# Replacements in a minibinder against an archaeal PRC-barrel protein

The target is a PRC-barrel domain-containing protein from Archaea.

Target sequence: MNVMAIFARELIGKDVVDSHNETLGKMTDIVFDVQSGSITTIIVTLEGDLNPNMLPWDGEDGKVMIPVDDVSRFSKKIHLNK

Starting binder: SEESYIEELMKMSKEEIKELFKKAAEEREDGIFIVALNTGDKMKMLGITDKMTEEQFDKVVEKFLKMLEEYKKENQ

Co-folded model of the target and the binder:
Amino acid sequence: MNVMAIFARELIGKDVVDSHNETLGKMTDIVFDVQSGSITTIIVTLEGDLNPNMLPWDGEDGKVMIPVDDVSRFSKKIHLNK
Amino acid sequence: SEESYIEELMKMSKEEIKELFKKAAEEREDGIFIVALNTGDKMKMLGITDKMTEEQFDKVVEKFLKMLEEYKKENQ
Repeated sequence: MNVMAIFARELIGKDVVDSHNETLGKMTDIVFDVQSGSITTIIVTLEGDLNPNMLPWDGEDGKVMIPVDDVSRFSKKIHLNK
Repeated sequence: SEESYIEELMKMSKEEIKELFKKAAEEREDGIFIVALNTGDKMKMLGITDKMTEEQFDKVVEKFLKMLEEYKKENQ
């Protein structure tokens, strides 16, 4: 799909999977710049045995900040290109 | 399916798209209306909310129109 329109609340709770189709966690927040309207980052709450130190993204407290550039597509899940 | 959504947007005038997005953002009480475009390499995402000033809203719509125009030229 090339263009998608959706409310942010409908993305909350979707599983986030990496390029190997392994689940990292769930999307629980986004970073939105109201001045520009840009959404730059999704916040993923990791599954219990993962922590940010194991992953290539910045994070703490069981969460990672994943740049939108690393999102490849949306479906029933959120797919990353890494 | 997904092709029909972008084809409808490509037929609309700038003013029609602005009105569509404005209505969508104003009809939801607490939402960010997200418009996402996959350019093949990266996902680009814009958000629209009823908390935006008119100036902010205009900038977002202009960004979307540029993204759509670039999509037309590349995928023609």

Nothing here was measured: the structures and the outcomes are all computed predictions.

## Round 1: N38L+G47Y+V60T

With N38L+G47Y+V60T, the binder is predicted to hold the target less tightly than the parent, the best design so far. In the parent, N38 hydrogen-bonds to the backbone of target N2 and S72, G47 pairs backbones with target G37, and V60 grazes target S36 and G37. The variant cannot be placed reliably on the target, so it is dropped with no single replacement to blame.

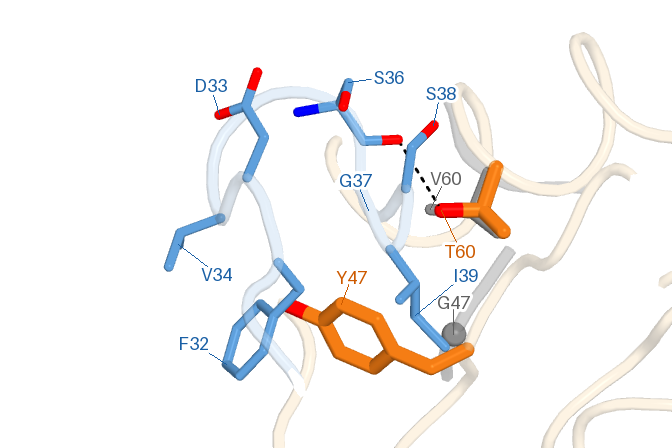
G47Y and V60T near target F32, S36 and G37, with old side chains gray, new ones orange and target residues blue. These views use one predicted model apiece and draw its polar contacts as dashes; the discussion ignores those that don't recur across predictions.

## Round 2: L37V

The L37V variant looks, in the prediction, like neither a better nor a worse binder than the parent. Leucine and valine both rest against target V3 from the binder's first strand, suggesting that the smaller hydrophobic side chain is enough. The parent keeps L37.

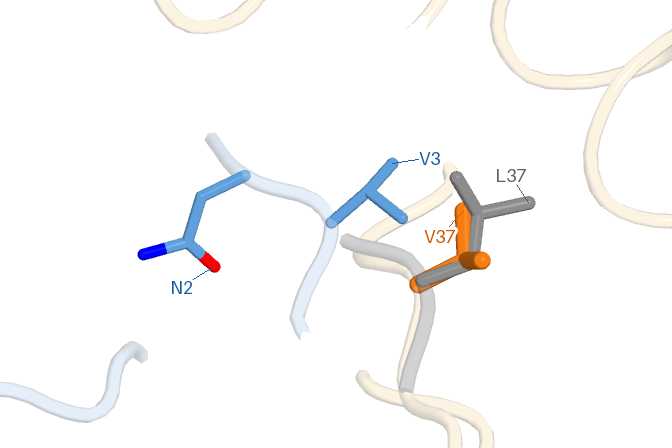
L37V beside target N2 and V3.

## Round 3: M45R

If M45R goes ahead, the parent is expected to be the better binder. M45, on the binder's second strand, pairs backbones with target I39 and nestles among target I39, V68 and F74. Arginine yields no dependable complex, probably because burying a charge in this hydrophobic patch is costly. M45 stays.

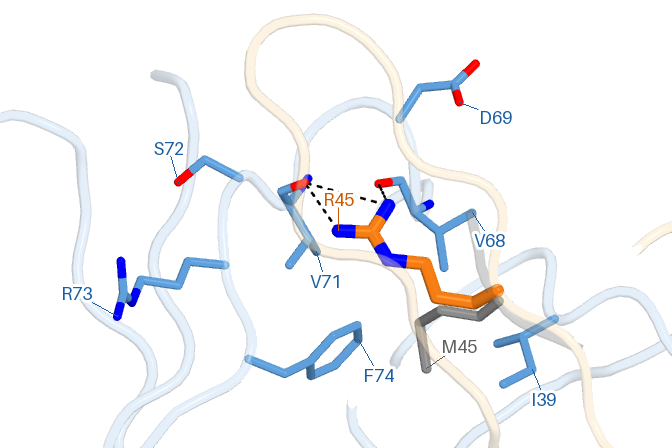
M45R among target I39, V68 and F74.

## Round 4: T49K

T49K is expected to lower affinity for the target. The parent's T49 lies in a loop against target F32, while the variant's placement is uncertain. A compact threonine may suit that aromatic ring better than a long, charged lysine, and T49 is retained.

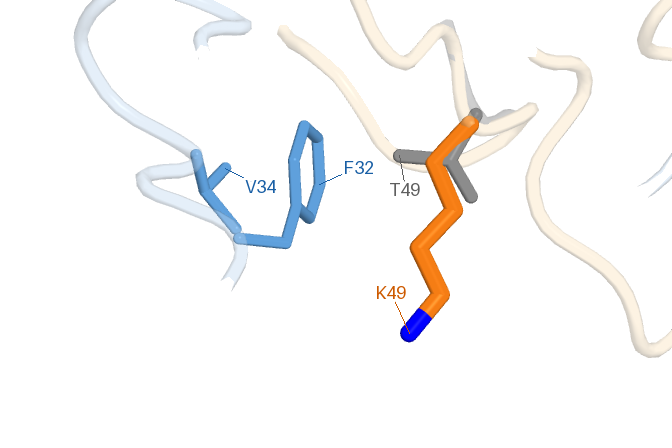
T49K near target F32 and V34.

## Round 5: E2Q+Y71A

With E2Q+Y71A, the modelled binder appears to bind more tightly. Neither original residue has a steady partner on the target. Now Q2, in the binder's first helix, brushes target N2, V3 and M4, and A71, in its third helix, meets target M1, although binder K42 loses its packing against target D69. The target's N-terminus may settle more easily beside the new residues, but the credit cannot be divided. This variant becomes the parent.

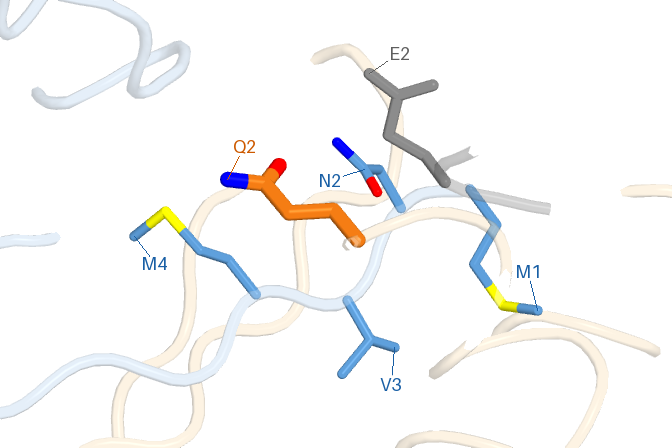
E2Q alongside target M1, N2, V3 and M4.

## Round 6: R28D+N38K+A71Y

The R28D+N38K+A71Y variant is predicted to be a better binder than the parent. Binder R28 holds a positive charge close to target R9. Aspartate turns that repulsion into a salt bridge while preserving the loop's packing against target F7 and R9. Binder K38 keeps the backbone pairing with target N2 but leans on target S72 instead of hydrogen-bonding to it, and restoring Y71 gives up the contact with target M1.

Elsewhere, binder F33 gains target I6, while binder L37, M43 and K63 lose contacts with target M1, R73 and S38, respectively. The charge reversal is the most plausible reason for the gain, though it is not tested alone. All three replacements pass into the new parent.

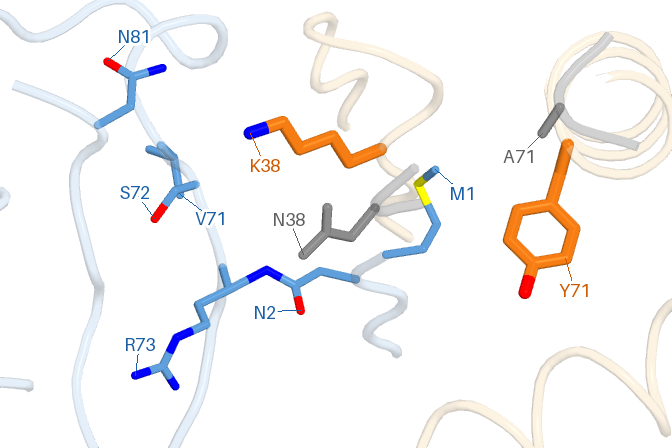
N38K and A71Y with target M1, N2 and S72.

## Round 7: I32V+G47A

If I32V+G47A goes ahead, the parent is predicted to be the better binder by far. On the binder's first strand, V32 keeps the backbone bond to target A8, but its packing shifts from target F32 to A8. Binder A47 still pairs with target G37 and now presses a methyl group against target F32 and I39, while binder M52 loses target V34. Both replacements alter the surroundings of the same aromatic ring, so this round cannot separate them. Neither is kept.

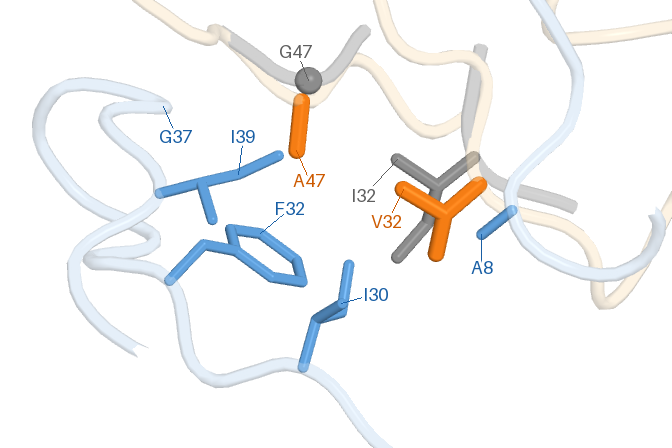
I32V and G47A around target A8, F32 and I39.

## Round 8: I32V+K59N

I32V+K59N is expected to leave affinity intact. Here binder V32 preserves both the backbone bond to target A8 and the packing against target F32, and position 59, in the third helix, has no lasting target contact before or after. The parent is unchanged, but the tolerance of valine points to G47A as the trouble in round 7.

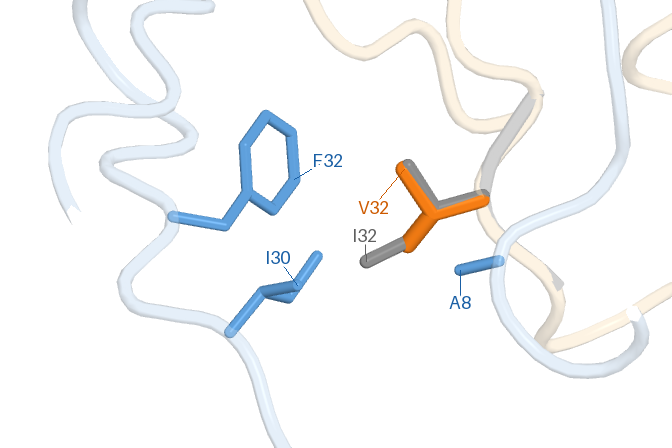
I32V beside target A8, I30 and F32.

## Round 9: Y5K+K63L

With Y5K+K63L, the binder is predicted to bind less tightly. Lysine gives up the packing of Y5, in the binder's first helix, against target A5. In the third helix, leucine cannot donate the hydrogen bond that K63 offers the backbone of target S36, and only skims that residue. Either loss could matter, and the pair is discarded.

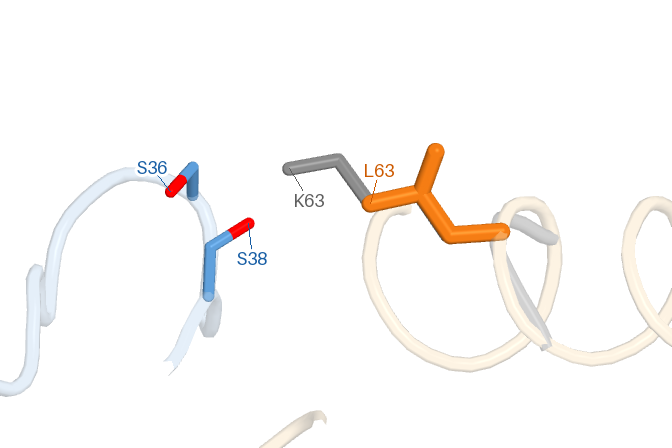
K63L near target S36 and S38.

## Round 10: G47A

The computed G47A variant looks like a far worse binder than the parent. The backbone bond to target G37 survives, and the added methyl group meets target F32 and I39. Around it, however, binder I32 loses target F32, binder M52 loses target V34, and binder K63 switches its hydrogen bond from target S36 to S38.

This single replacement isolates the effect. Glycine, having no side chain, probably lets the second strand lie close enough for its neighbours to pack well, so a new contact here costs more than it brings. G47 stays.

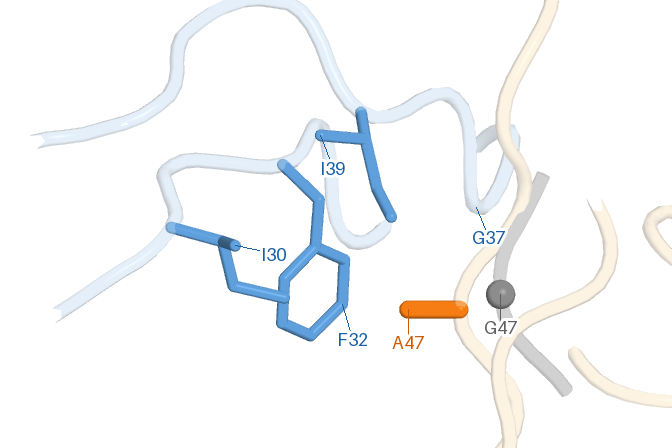
G47A facing target F32, G37 and I39.

## Round 11: Q2N

If Q2N goes ahead, the variant is expected to match the parent as a binder. The binder's glutamine lightly touches target N2 and V3, whereas the shorter asparagine rests on target M1. Either neutral amide seems acceptable at this edge, and the parent keeps Q2.

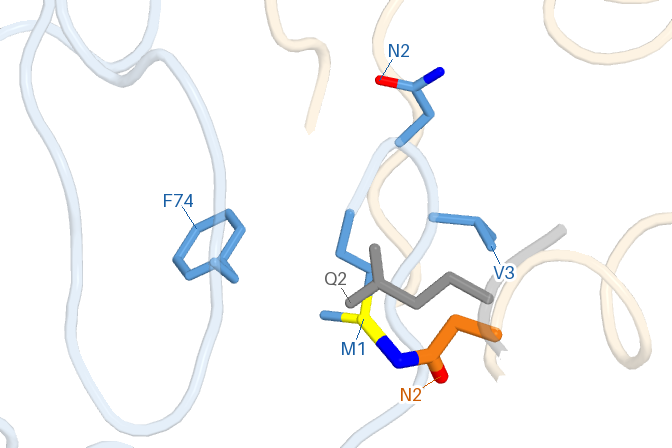
Q2N near target M1, N2 and V3.

## Round 12: L46F+G47A+K63R

L46F+G47A+K63R is expected to lower affinity sharply. In the parent, L46 grazes target G37, S38 and I39, G47 pairs with target G37, and K63 bonds to target S36. The variant has no trustworthy bound arrangement to compare and is dropped. G47A could account for the loss by itself, so we learn little about its companions.

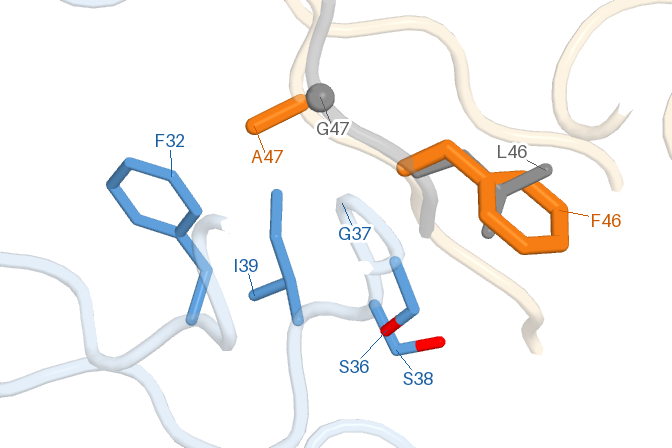
G47A and L46F beside target F32, G37, S38 and I39.

## Round 13: A24Q+M45S

With A24Q+M45S, predicted binding is much weaker. A24, in the parent's second helix, hardly reaches target F7, whereas M45 sits against target I39, V68 and F74. The variant finds no convincing position and is set aside. Small, polar serine would probably leave that hydrophobic patch unfilled, which fits round 3, although A24Q may contribute.

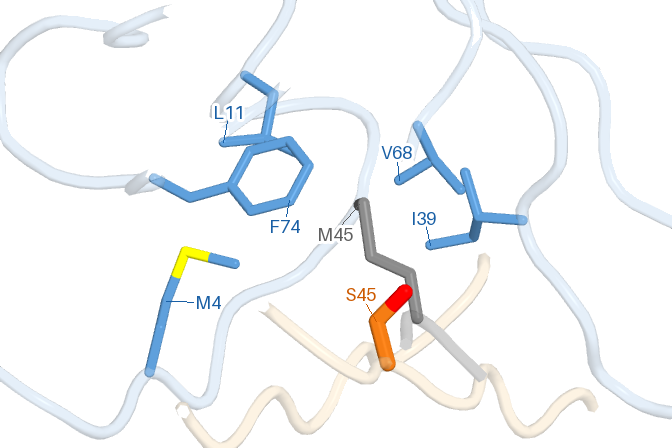
M45S among target I39, V68 and F74.

## Round 14: I34F+M52I

The I34F+M52I variant is predicted to be a far poorer binder than the parent. I34, on the binder's first strand, pairs backbones with target I6 and fits among target I6, A8 and I39, while the binder's loop residue M52 covers target F32 and V34. The new contacts are too uncertain to read. Both replacements are hydrophobic, so shape is the likelier problem, whether the bulky ring or the branched isoleucine. Neither is adopted.

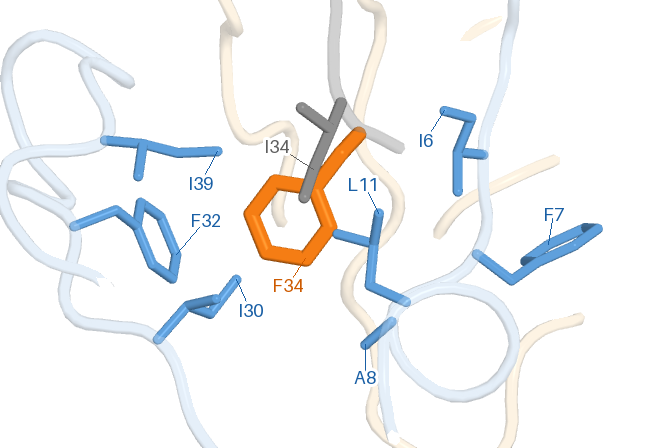
I34F surrounded by target I6, A8, F32 and I39.

## Round 15: D41G

If D41G goes ahead, the parent is predicted to be outperformed by a wide margin. D41, in the loop between the binder's strands, only brushes target D69, and glycine makes no steady contact, so the contacts do not explain so large a gain. Removing a negative charge near target D69 may help, or glycine may ease the turn. The D41G variant becomes the parent.

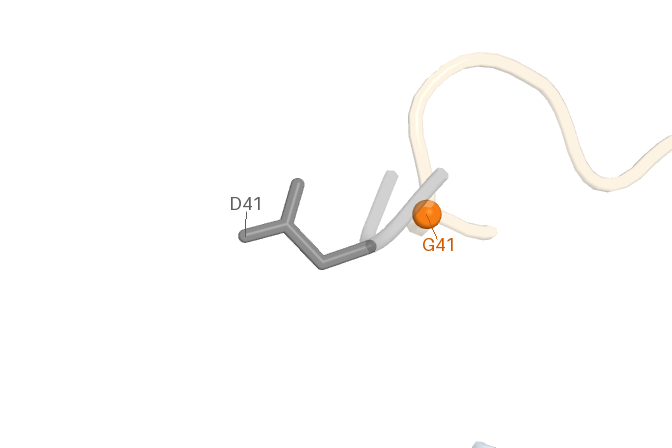
D41G in its binder loop, with no target residue close enough to draw.

## Round 16: A24Q+G47M

A24Q+G47M is expected to lower affinity. Binder Q24, like the alanine, just grazes target F7. Binder M47 keeps the bond to target G37 and lies against target F32 and I39, but binder I32, T49 and M52 all lose target F32. New packing of binder I32, V35 and L46 against target A8, A5 and S38, respectively, apparently fails to compensate. A side chain at position 47 again seems to displace its neighbours, and the parent stands.

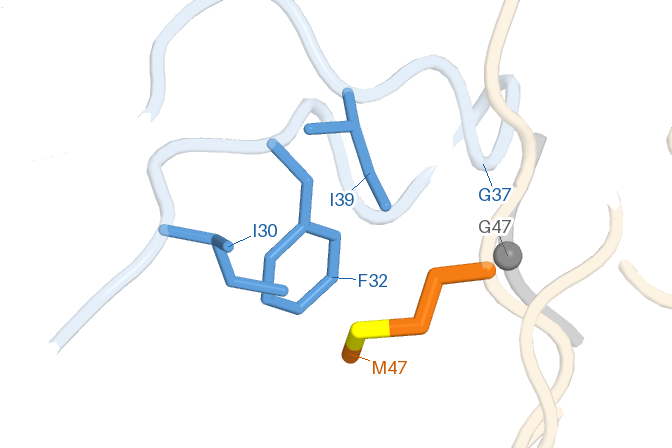
G47M against target F32, G37 and I39.

## Round 17: A36I+M43S

With A36I+M43S, the modelled binder appears to bind far less tightly. On its first strand, I36 retains alanine's backbone bond and packing with target M4 and also reaches target F74. On its second, M43 spans target V68, V71 and F74, of which serine keeps only F74. Binder F33 also loses target I6, and binder K42 its salt bridge to target D69. Lost hydrophobic cover is a likely cause, though crowding by isoleucine remains possible. Both replacements are dropped.

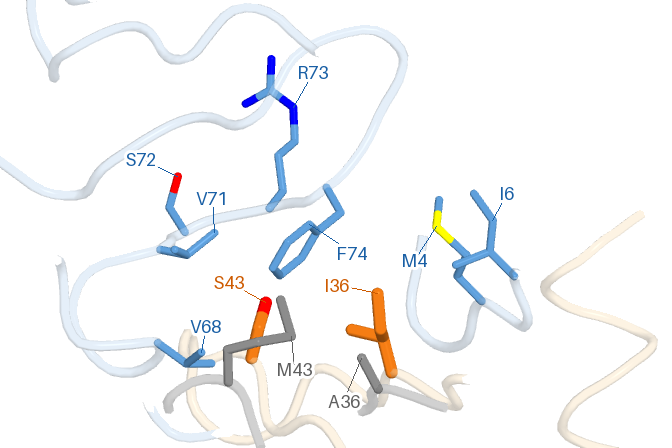
M43S and A36I near target M4, V68, V71 and F74.

## Round 18: K42I

The K42I variant looks level with the parent in predicted binding. On the binder's second strand, lysine's salt bridge with target D69 gives way to simple packing against that residue. The bridge therefore seems dispensable, as salt bridges exposed to water often are. The parent keeps K42.

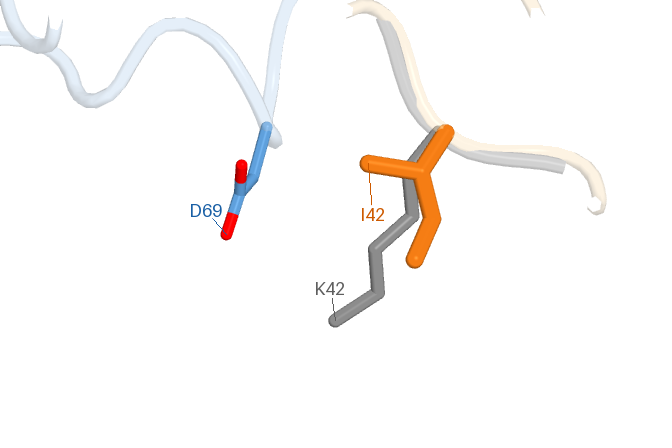
K42I beside target D69.

## Round 19: E3Q+I48V

If E3Q+I48V goes ahead, the variant is expected to bind about as well as the parent. Position 3, in the binder's first helix, skims target M1 and V3 with either side chain, and V48, on the second strand, loses only a glancing contact with target F32. Both changes seem peripheral, and neither is carried forward.

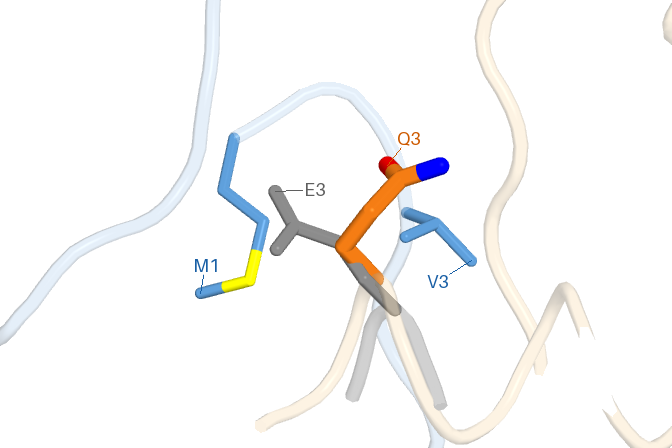
E3Q near target M1 and V3.

## The final design and what the target wants

The best design carries E2Q+R28D+N38K+D41G and is predicted to bind far better than the starting binder.

Final binder: SQESYIEELMKMSKEEIKELFKKAAEEDEDGIFIVALKTGGKMKMLGITDKMTEEQFDKVVEKFLKMLEEYKKENQ

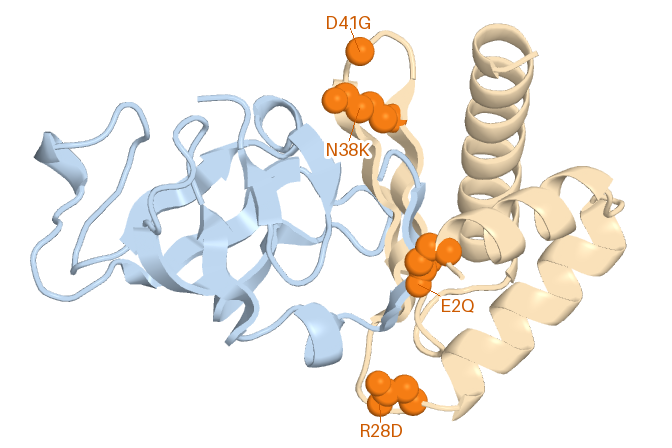
The whole final complex, with the target pale blue, the binder pale orange and the side chains that differ from the start as orange spheres.

The predictions favor a binder whose strands pair with the target's backbone: binder positions 32, 34, 36 and 38 with target A8, I6, M4 and N2, and binder positions 45 and 47 with target I39 and G37. Hydrophobic side chains of fitting shape complete this core, with binder I34 among target I6, A8 and I39, binder M43 and M45 over target V68 and F74, and binder I32, T49 and M52 around target F32. Valine is tolerated at 32 and 37.

Around the binder's rim, the favored designs have glycine at 41, aspartate at 28 opposite target R9, and a neutral amide at 2, and they retain Y5 and K63. Of these, only the glycine's benefit is isolated.

Above all, the predictions favor keeping glycine at 47, where even alanine is very costly. They also argue against arginine at 45 and lysine at 49 and, less certainly because the replacements come in pairs, against serine at 43 or 45 and an aromatic ring at 34.